A binder at this site on bacterial formyltetrahydrofolate deformylase has to pair with the exposed edge of a β-strand and also cover the helices and loops on either side, where greasy rings lie among polar and charged groups. Whatever it buries gives up water and needs a suitable partner in return.

The target sequence: MAITRYILQIHCPDQKGLIAGTTQVLAKAGANIVDLQQHTAKDIETFFLRAVFEAEPENIEEVRKHLQTLEGHLQLNWKLFDTSKTERVAIFVSKTDHCLYDLLLKKRDGDLPCEFSCIVGNHPDLGPIGGNFGVPFYYVPSNPDKNIPENRFREIIEETKTDTVVLARYMQILSASFTEEFKYRVINIHHGFLPAFKGAKPYHQAWNKGVKIIGATAHFATEDLDQGPIIAQDIQRVPETASIDELVELGKDIEKRTLSQALKLWLEHRVFVVAGRTFIL

The starting design, a 71-residue minibinder: MVRYEIILRKVYLPYMNEFVMQLGLYRVEGDEYIPLLIKNIDFEAGLKPAEKTAKWDAKYYGENLEIIIKR

Backbone model:
Amino acid sequence: MAITRYILQIHCPDQKGLIAGTTQVLAKAGANIVDLQQHTAKDIETFFLRAVFEAEPENIEEVRKHLQTLEGHLQLNWKLFDTSKTERVAIFVSKTDHCLYDLLLKKRDGDLPCEFSCIVGNHPDLGPIGGNFGVPFYYVPSNPDKNIPENRFREIIEETKTDTVVLARYMQILSASFTEEFKYRVINIHHGFLPAFKGAKPYHQAWNKGVKIIGATAHFATEDLDQGPIIAQDIQRVPETASIDELVELGKDIEKRTLSQALKLWLEHRVFVVAGRTFIL
Amino acid sequence: MVRYEIILRKVYLPYMNEFVMQLGLYRVEGDEYIPLLIKNIDFEAGLKPAEKTAKWDAKYYGENLEIIIKR
Repeated sequence: MAITRYILQIHCPDQKGLIAGTTQVLAKAGANIVDLQQHTAKDIETFFLRAVFEAEPENIEEVRKHLQTLEGHLQLNWKLFDTSKTERVAIFVSKTDHCLYDLLLKKRDGDLPCEFSCIVGNHPDLGPIGGNFGVPFYYVPSNPDKNIPENRFREIIEETKTDTVVLARYMQILSASFTEEFKYRVINIHHGFLPAFKGAKPYHQAWNKGVKIIGATAHFATEDLDQGPIIAQDIQRVPETASIDELVELGKDIEKRTLSQALKLWLEHRVFVVAGRTFIL
Repeated sequence: MVRYEIILRKVYLPYMNEFVMQLGLYRVEGDEYIPLLIKNIDFEAGLKPAEKTAKWDAKYYGENLEIIIKR
């Protein structure tokens, strides 16, 4: 069998010998370590490690068995990813297309290691974009009873074998039951201003206030609206000469950039979620 | 009056630089075509998902299911 690239994520209580023990497990399986990163978060006394290694697939079960024996011993939490298996990502949209186009173009150009399994829209408007990129499009209308569209989402997710959902300016709030069922599998993008603006037309409010920066936050969707663990954030300085239209364009640029970065970090298995926080390796 | 049409066409995908067969399922209301499913796939594999989607949409809107296939 051909040499395959794997990614190992580990986190556990901090203690002596973790790097040595982990690398020994990999070495005994004949693995070639390509990259290794670690971090200790002292405030939660937790050790994190991400290892990229190459190994023959027949040897990977030995790695799993050794890690399993360490679980109780070290209170080890681990995930092992086979990079030959492609992550399947669904994109949820409403009417706005800037994030959708950015994701589709980056995947086409080889910048995102995934397959887009489908696009789901609560409006039909963006369906032709899916067709033009060879990604299936499904229209699922919104409903005050969120169980109705969300049961359809579950059917589509199962049918398309979707691993991860990206909310690419999907303008409906997902229910607590859906976000709990798909915990840490749903990535959302949200604009940010200093100060924050509530109500209609936040870009007009920001422009009228004369904001000097705009931002975006990509995070996991959880039952707490916009409070899920943060994956990526970015900011953009606003030129003093910016018109309202230019401010809107800056906002679109930072939203698409931040969302694609968050998805890339997730697809590269660099995101650890512990105690409601992310740790990026 | 509402009907459902499955339209099968050969289309050029400008972002993929290729021709494919595209299946589109539409809810038709008078002159308006509302895309419910668009899928670039062979005819056989596309029909079952399209029929399931049309059934879901018809149930959702309380419509009788009438599907017309156009090639």

The structures here are predicted, and each effect comes from comparing modelled interfaces, with nothing measured. Every mutant is judged against the parent, the best design so far. Mutated residues always belong to the binder.

At the outset, the binder's third strand pairs with target Phe137 and Tyr139, its loop around Tyr15 lies against target Asn132 and Phe133, and its helix covers target Pro141.

The first mutant combines Leu13 to Glu and Lys39 to Glu. Leu13 rests on target Asn132, and Lys39 on target Pro136. It scores far below the parent. Glu39 still touches Pro136, but Glu13 hydrogen-bonds to the target's Gly134 backbone, and binder Pro14 and Tyr15 leave Asn132. The rearranged loop may be the cost.

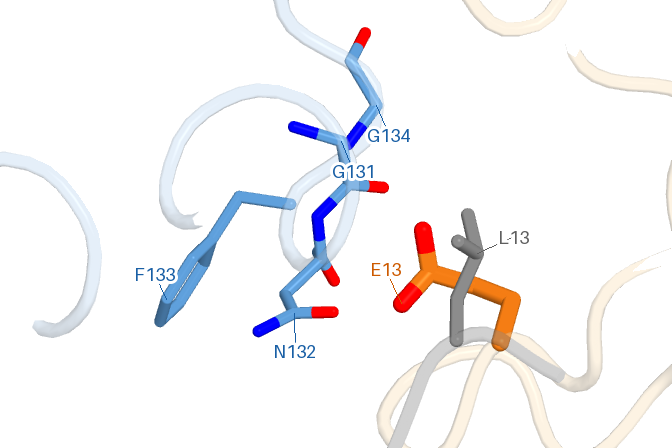
Leu13 to Glu near target Asn132 and Gly134, with the old side chain gray, the new one orange and target residues blue. Dashes in these pictures mark polar contacts in a single prediction; the text follows the consensus of the predictions, so the two can differ.

Next come Tyr15 to Ile and Asn40 to Ser. Tyr15 lies against target Tyr101, Asn132 and Phe133, while Asn40 hydrogen-bonds to the target's Gly131 backbone. Computed binding is essentially unchanged, and the parent stays. Ile15 contacts target Arg108 and Phe133, Ser40 only grazes the target, and binder Gln22 picks up a bond to Gly131. Gains and losses may cancel.

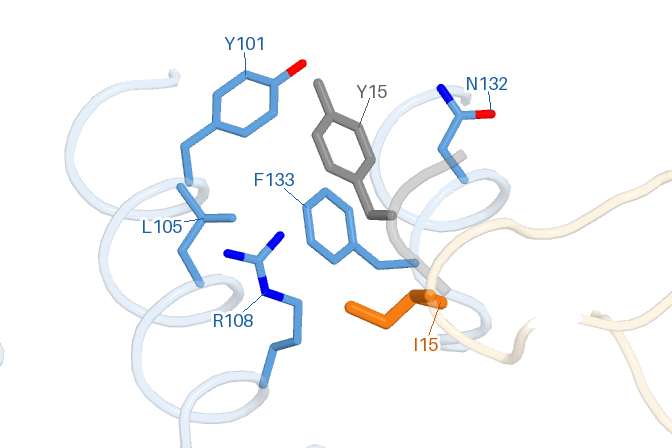
Tyr15 to Ile among target Tyr101, Arg108, Asn132 and Phe133.

Lys39 to Ile is paired with Tyr60 to Phe. Lys39 sits on target Pro136; Tyr60 covers target Pro141 and Ile148 and hydrogen-bonds to Ser142 and Asn143. The pair is predicted to improve binding and becomes the parent. Ile39 keeps the proline contact, Phe60 stays in place without the hydrogen bonds, and binder Lys52 gains a salt bridge to target Glu159. Nonpolar groups plausibly suit both prolines, though the credit cannot be divided.

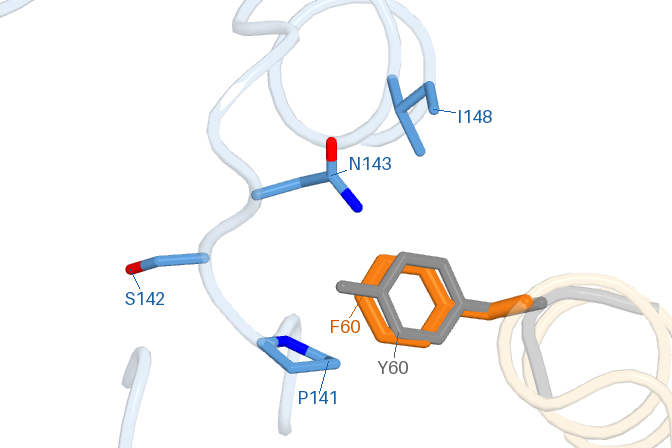
Tyr60 to Phe beside target Pro141, Ser142, Asn143 and Ile148.

Tyr15 to Asp with Phe60 to Thr replaces the ring on target Tyr101, Asn132 and Phe133 and the ring on Pro141, Asn143 and Ile148. Computed binding goes down sharply. Asp15 touches only target Arg108, Thr60 scarcely reaches Ile148, and binder Met16 loses its contacts. Both ends of the interface probably lose nonpolar cover.

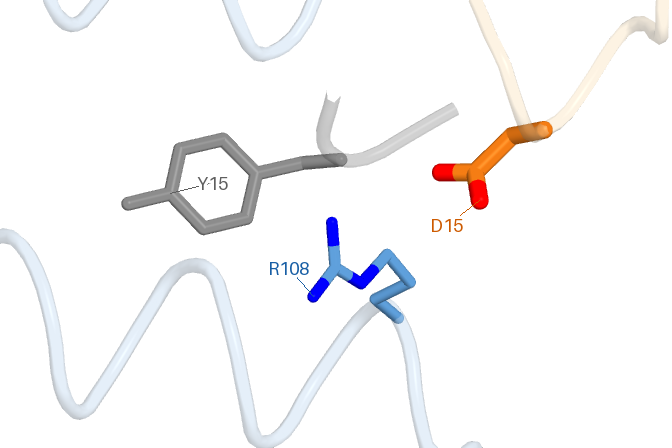
Tyr15 to Asp near target Arg108, with the old binder overlaid on the new pose.

Another mutant carries Tyr15 to Trp, at the same patch around target Phe133, and Tyr61 to Ile, where the tyrosine leans on target Pro141. It scores far below the parent. No reliable binding arrangement emerges, so there are no contacts to explain the result.

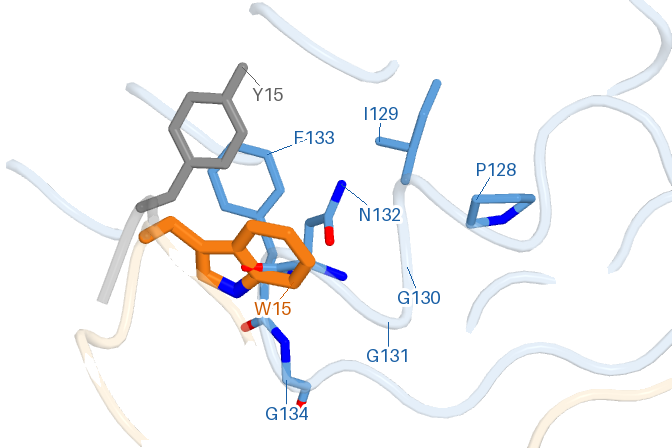
Tyr15 to Trp, overlaid on the parent's pose near target Gly131, Asn132 and Phe133.

Leu13 to Ile and Lys52 to His alter the contact with target Asn132 and the salt bridge to target Glu159. Together they are predicted to impair binding severely. His52 hydrogen-bonds to target Arg152 and Glu155 instead. Ile13 still meets Asn132, but binder Pro14 and Tyr15 shift off it, as they did with Glu13. The loop may be sensitive to side-chain shape here, and the missing salt bridge could also matter.

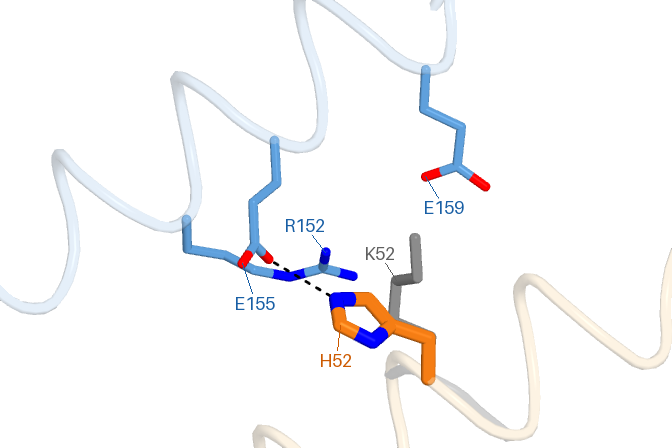
Lys52 to His beside target Arg152, Glu155 and Glu159.

Tyr15 to Asp returns, now with Met16 to His. Both original residues touch target Phe133, and Met16 also contacts Arg108. Computed binding goes down. Asp15 forms a salt bridge with Arg108, while His16 finds no lasting partner. The ion pair apparently cannot repay the lost packing.

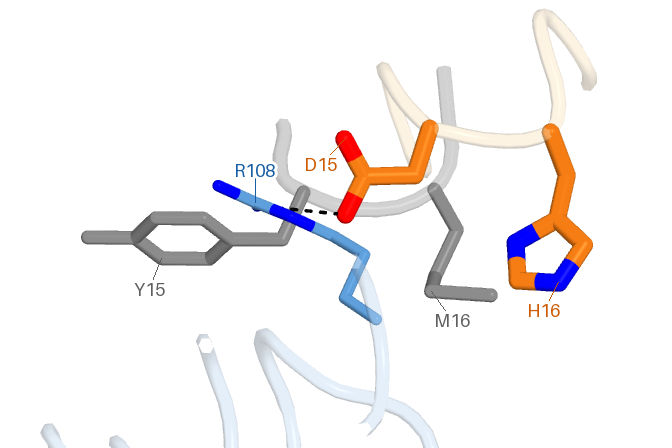
Tyr15 to Asp and Met16 to His near target Arg108, with the old binder overlaid on the new pose.

Ile41 to Gly and Asp57 to Asn change residues that have no stable contact with the target. This mutant scores above the parent and replaces it. Gly41 remains out of contact, and Asn57 just brushes target Tyr139 and Pro141. The contacts do not explain the gain, although removing a charge beside those rings might help.

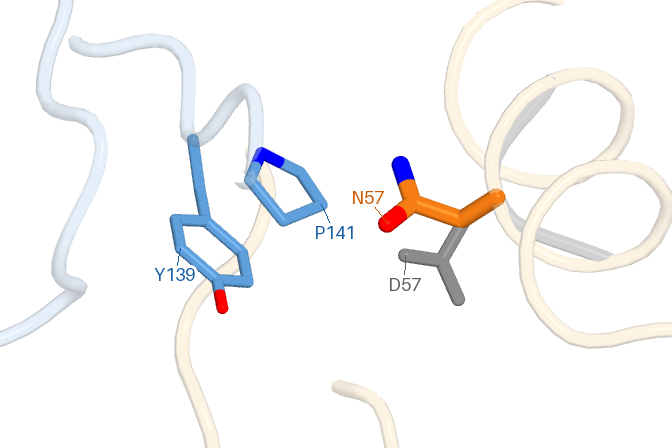
Asp57 to Asn near target Tyr139 and Pro141.

In Ile34 to Val with Pro49 to Leu, the isoleucine lies on target Pro124 and Tyr139, and the proline has no regular partner. Predicted binding goes down. Val34 keeps both neighbours and Leu49 reaches target Tyr138, but binder Gln22 and Asn40 lose their contacts with target Gly131 and Gly134. Valine may fill the space less well, or the helix may depend on its proline.

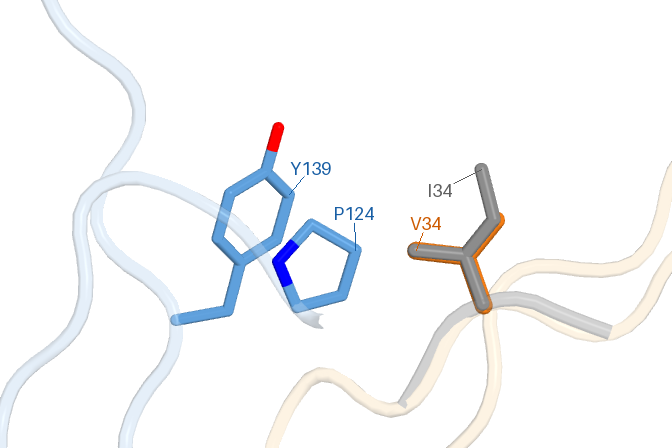
Ile34 to Val against target Pro124 and Tyr139.

Ile34 to Val appears again alongside Gln22 to Glu; in this parent, the glutamine hydrogen-bonds to the target's Gly131 backbone. The mutant scores far below the parent. Val34 again holds its contacts, whereas Glu22 disengages. A likely contributor is that a carboxylate cannot donate a hydrogen bond to a backbone carbonyl and is repelled by it.

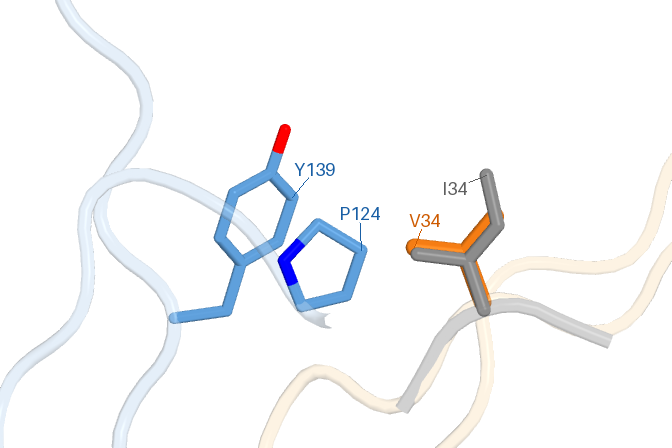
Ile34 to Val, from the mutant with Glu22, beside target Pro124 and Tyr139.

Ile38 to Val and Asn40 to His both fall on the pairing strand. Ile38 rests on target Gly127 and makes a backbone bond with Phe137, while Asn40 touches target Gly134. The combination is predicted to impair binding. Val38 keeps the backbone bond but no longer reaches Gly127, and His40 bonds to target Gly131 as binder Gln22 lets go. The shorter valine may leave a gap over the glycine.

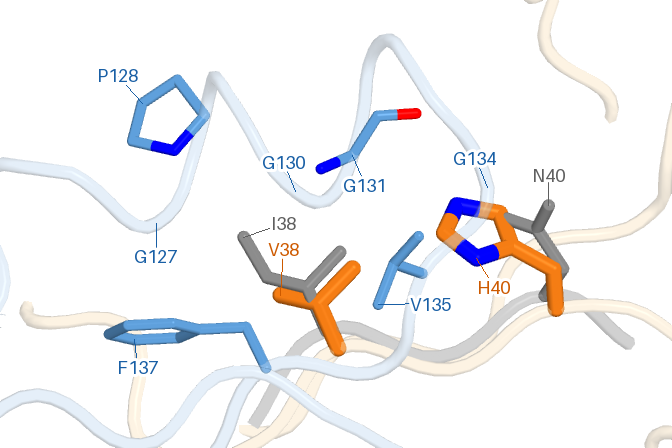
Ile38 to Val and Asn40 to His near target Gly127, Gly131, Gly134 and Phe137.

Then comes Tyr15 to Arg with Ile38 to Phe. Ile38 covers target Gly127, and Tyr15, besides its usual packing, now has a backbone hydrogen bond to target Arg108. Computed binding goes down steeply. Phe38 adds contacts with target Pro128 and Phe137, but Arg15 sits close to Arg108 and binder Met16 comes away. Charge repulsion is a plausible cause, although the bulk of Phe38 is not ruled out.

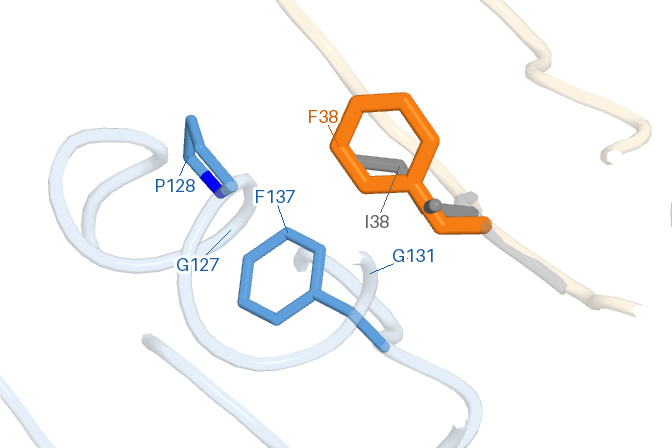
Ile38 to Phe among target Gly127, Pro128, Gly131 and Phe137.

Leu8 to Tyr accompanies Tyr61 to Phe. Leu8 makes no consistent target contact, and Tyr61 by now only skims target Tyr139 and Pro141. Computed binding goes up, making this the new parent. Phe61 settles onto Pro141, perhaps more easily without a hydroxyl, while Tyr8 stays off the target and could act through the fold. Binder Gln22 loses its bond to target Gly131, so that bond seems dispensable.

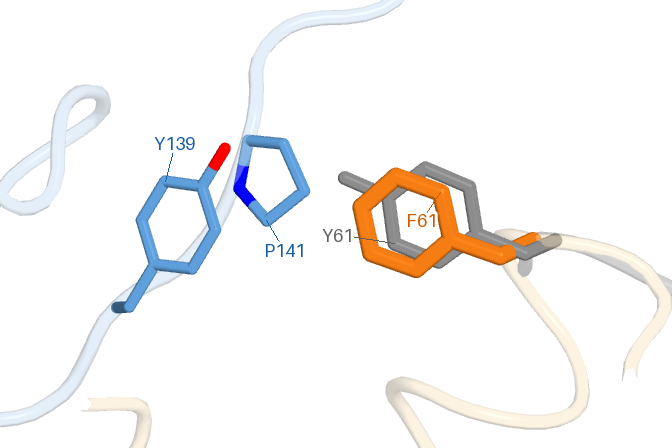
Tyr61 to Phe beside target Tyr139 and Pro141.

Asn57 to Met and Phe60 to Glu change a light contact with target Tyr139 and Pro141 and the ring covering Pro141, Asn143 and Ile148. The result scores below the parent. Met57 fits against Tyr139 and Pro141, but Glu60 offers only a hydrogen bond to Asn143. As with Thr60, losing the ring probably leaves the nonpolar patch exposed.

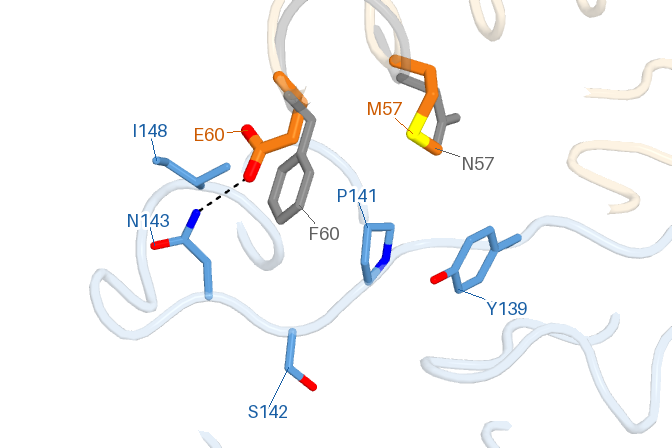
Phe60 to Glu and Asn57 to Met near target Tyr139, Pro141, Asn143 and Ile148.

The best design therefore carries Leu8 to Tyr, Lys39 to Ile, Ile41 to Gly, Asp57 to Asn, Tyr60 to Phe and Tyr61 to Phe. It scores far above the start, with a confidently predicted interface.

Its sequence: MVRYEIIYRKVYLPYMNEFVMQLGLYRVEGDEYIPLLIINGDFEAGLKPAEKTAKWNAKFFGENLEIIIKR

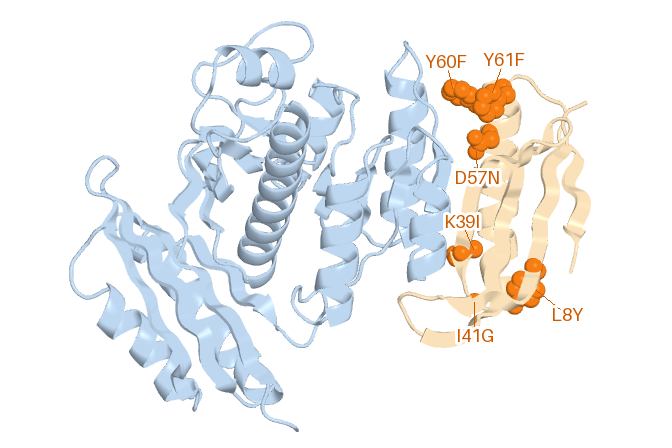
The final complex, with the target pale blue, the binder pale orange and side chains that differ from the start as orange spheres.

Since the mutations came in pairs, single-position preferences are inferences. The predictions favor a binder strand whose Leu36 and Ile38 pair with target Tyr139 and Phe137, with isoleucine at 34, 38 and 39 covering target Pro124, Gly127 and Pro136. On the helix, they favor aromatic Trp56, Phe60 and Phe61 around target Pro141, with Lys52 reaching target Glu159 and Thr53 bonding to Arg152. In the loop region, they favor Leu13, Met16 and an uncharged, largely nonpolar residue at 15 (Tyr, or possibly Ile) against the target's Asn132 and Phe133 patch. They disfavor either charge at binder position 15, a carboxylate at 13 or 22, and giving up the ring at 60 for a polar side chain.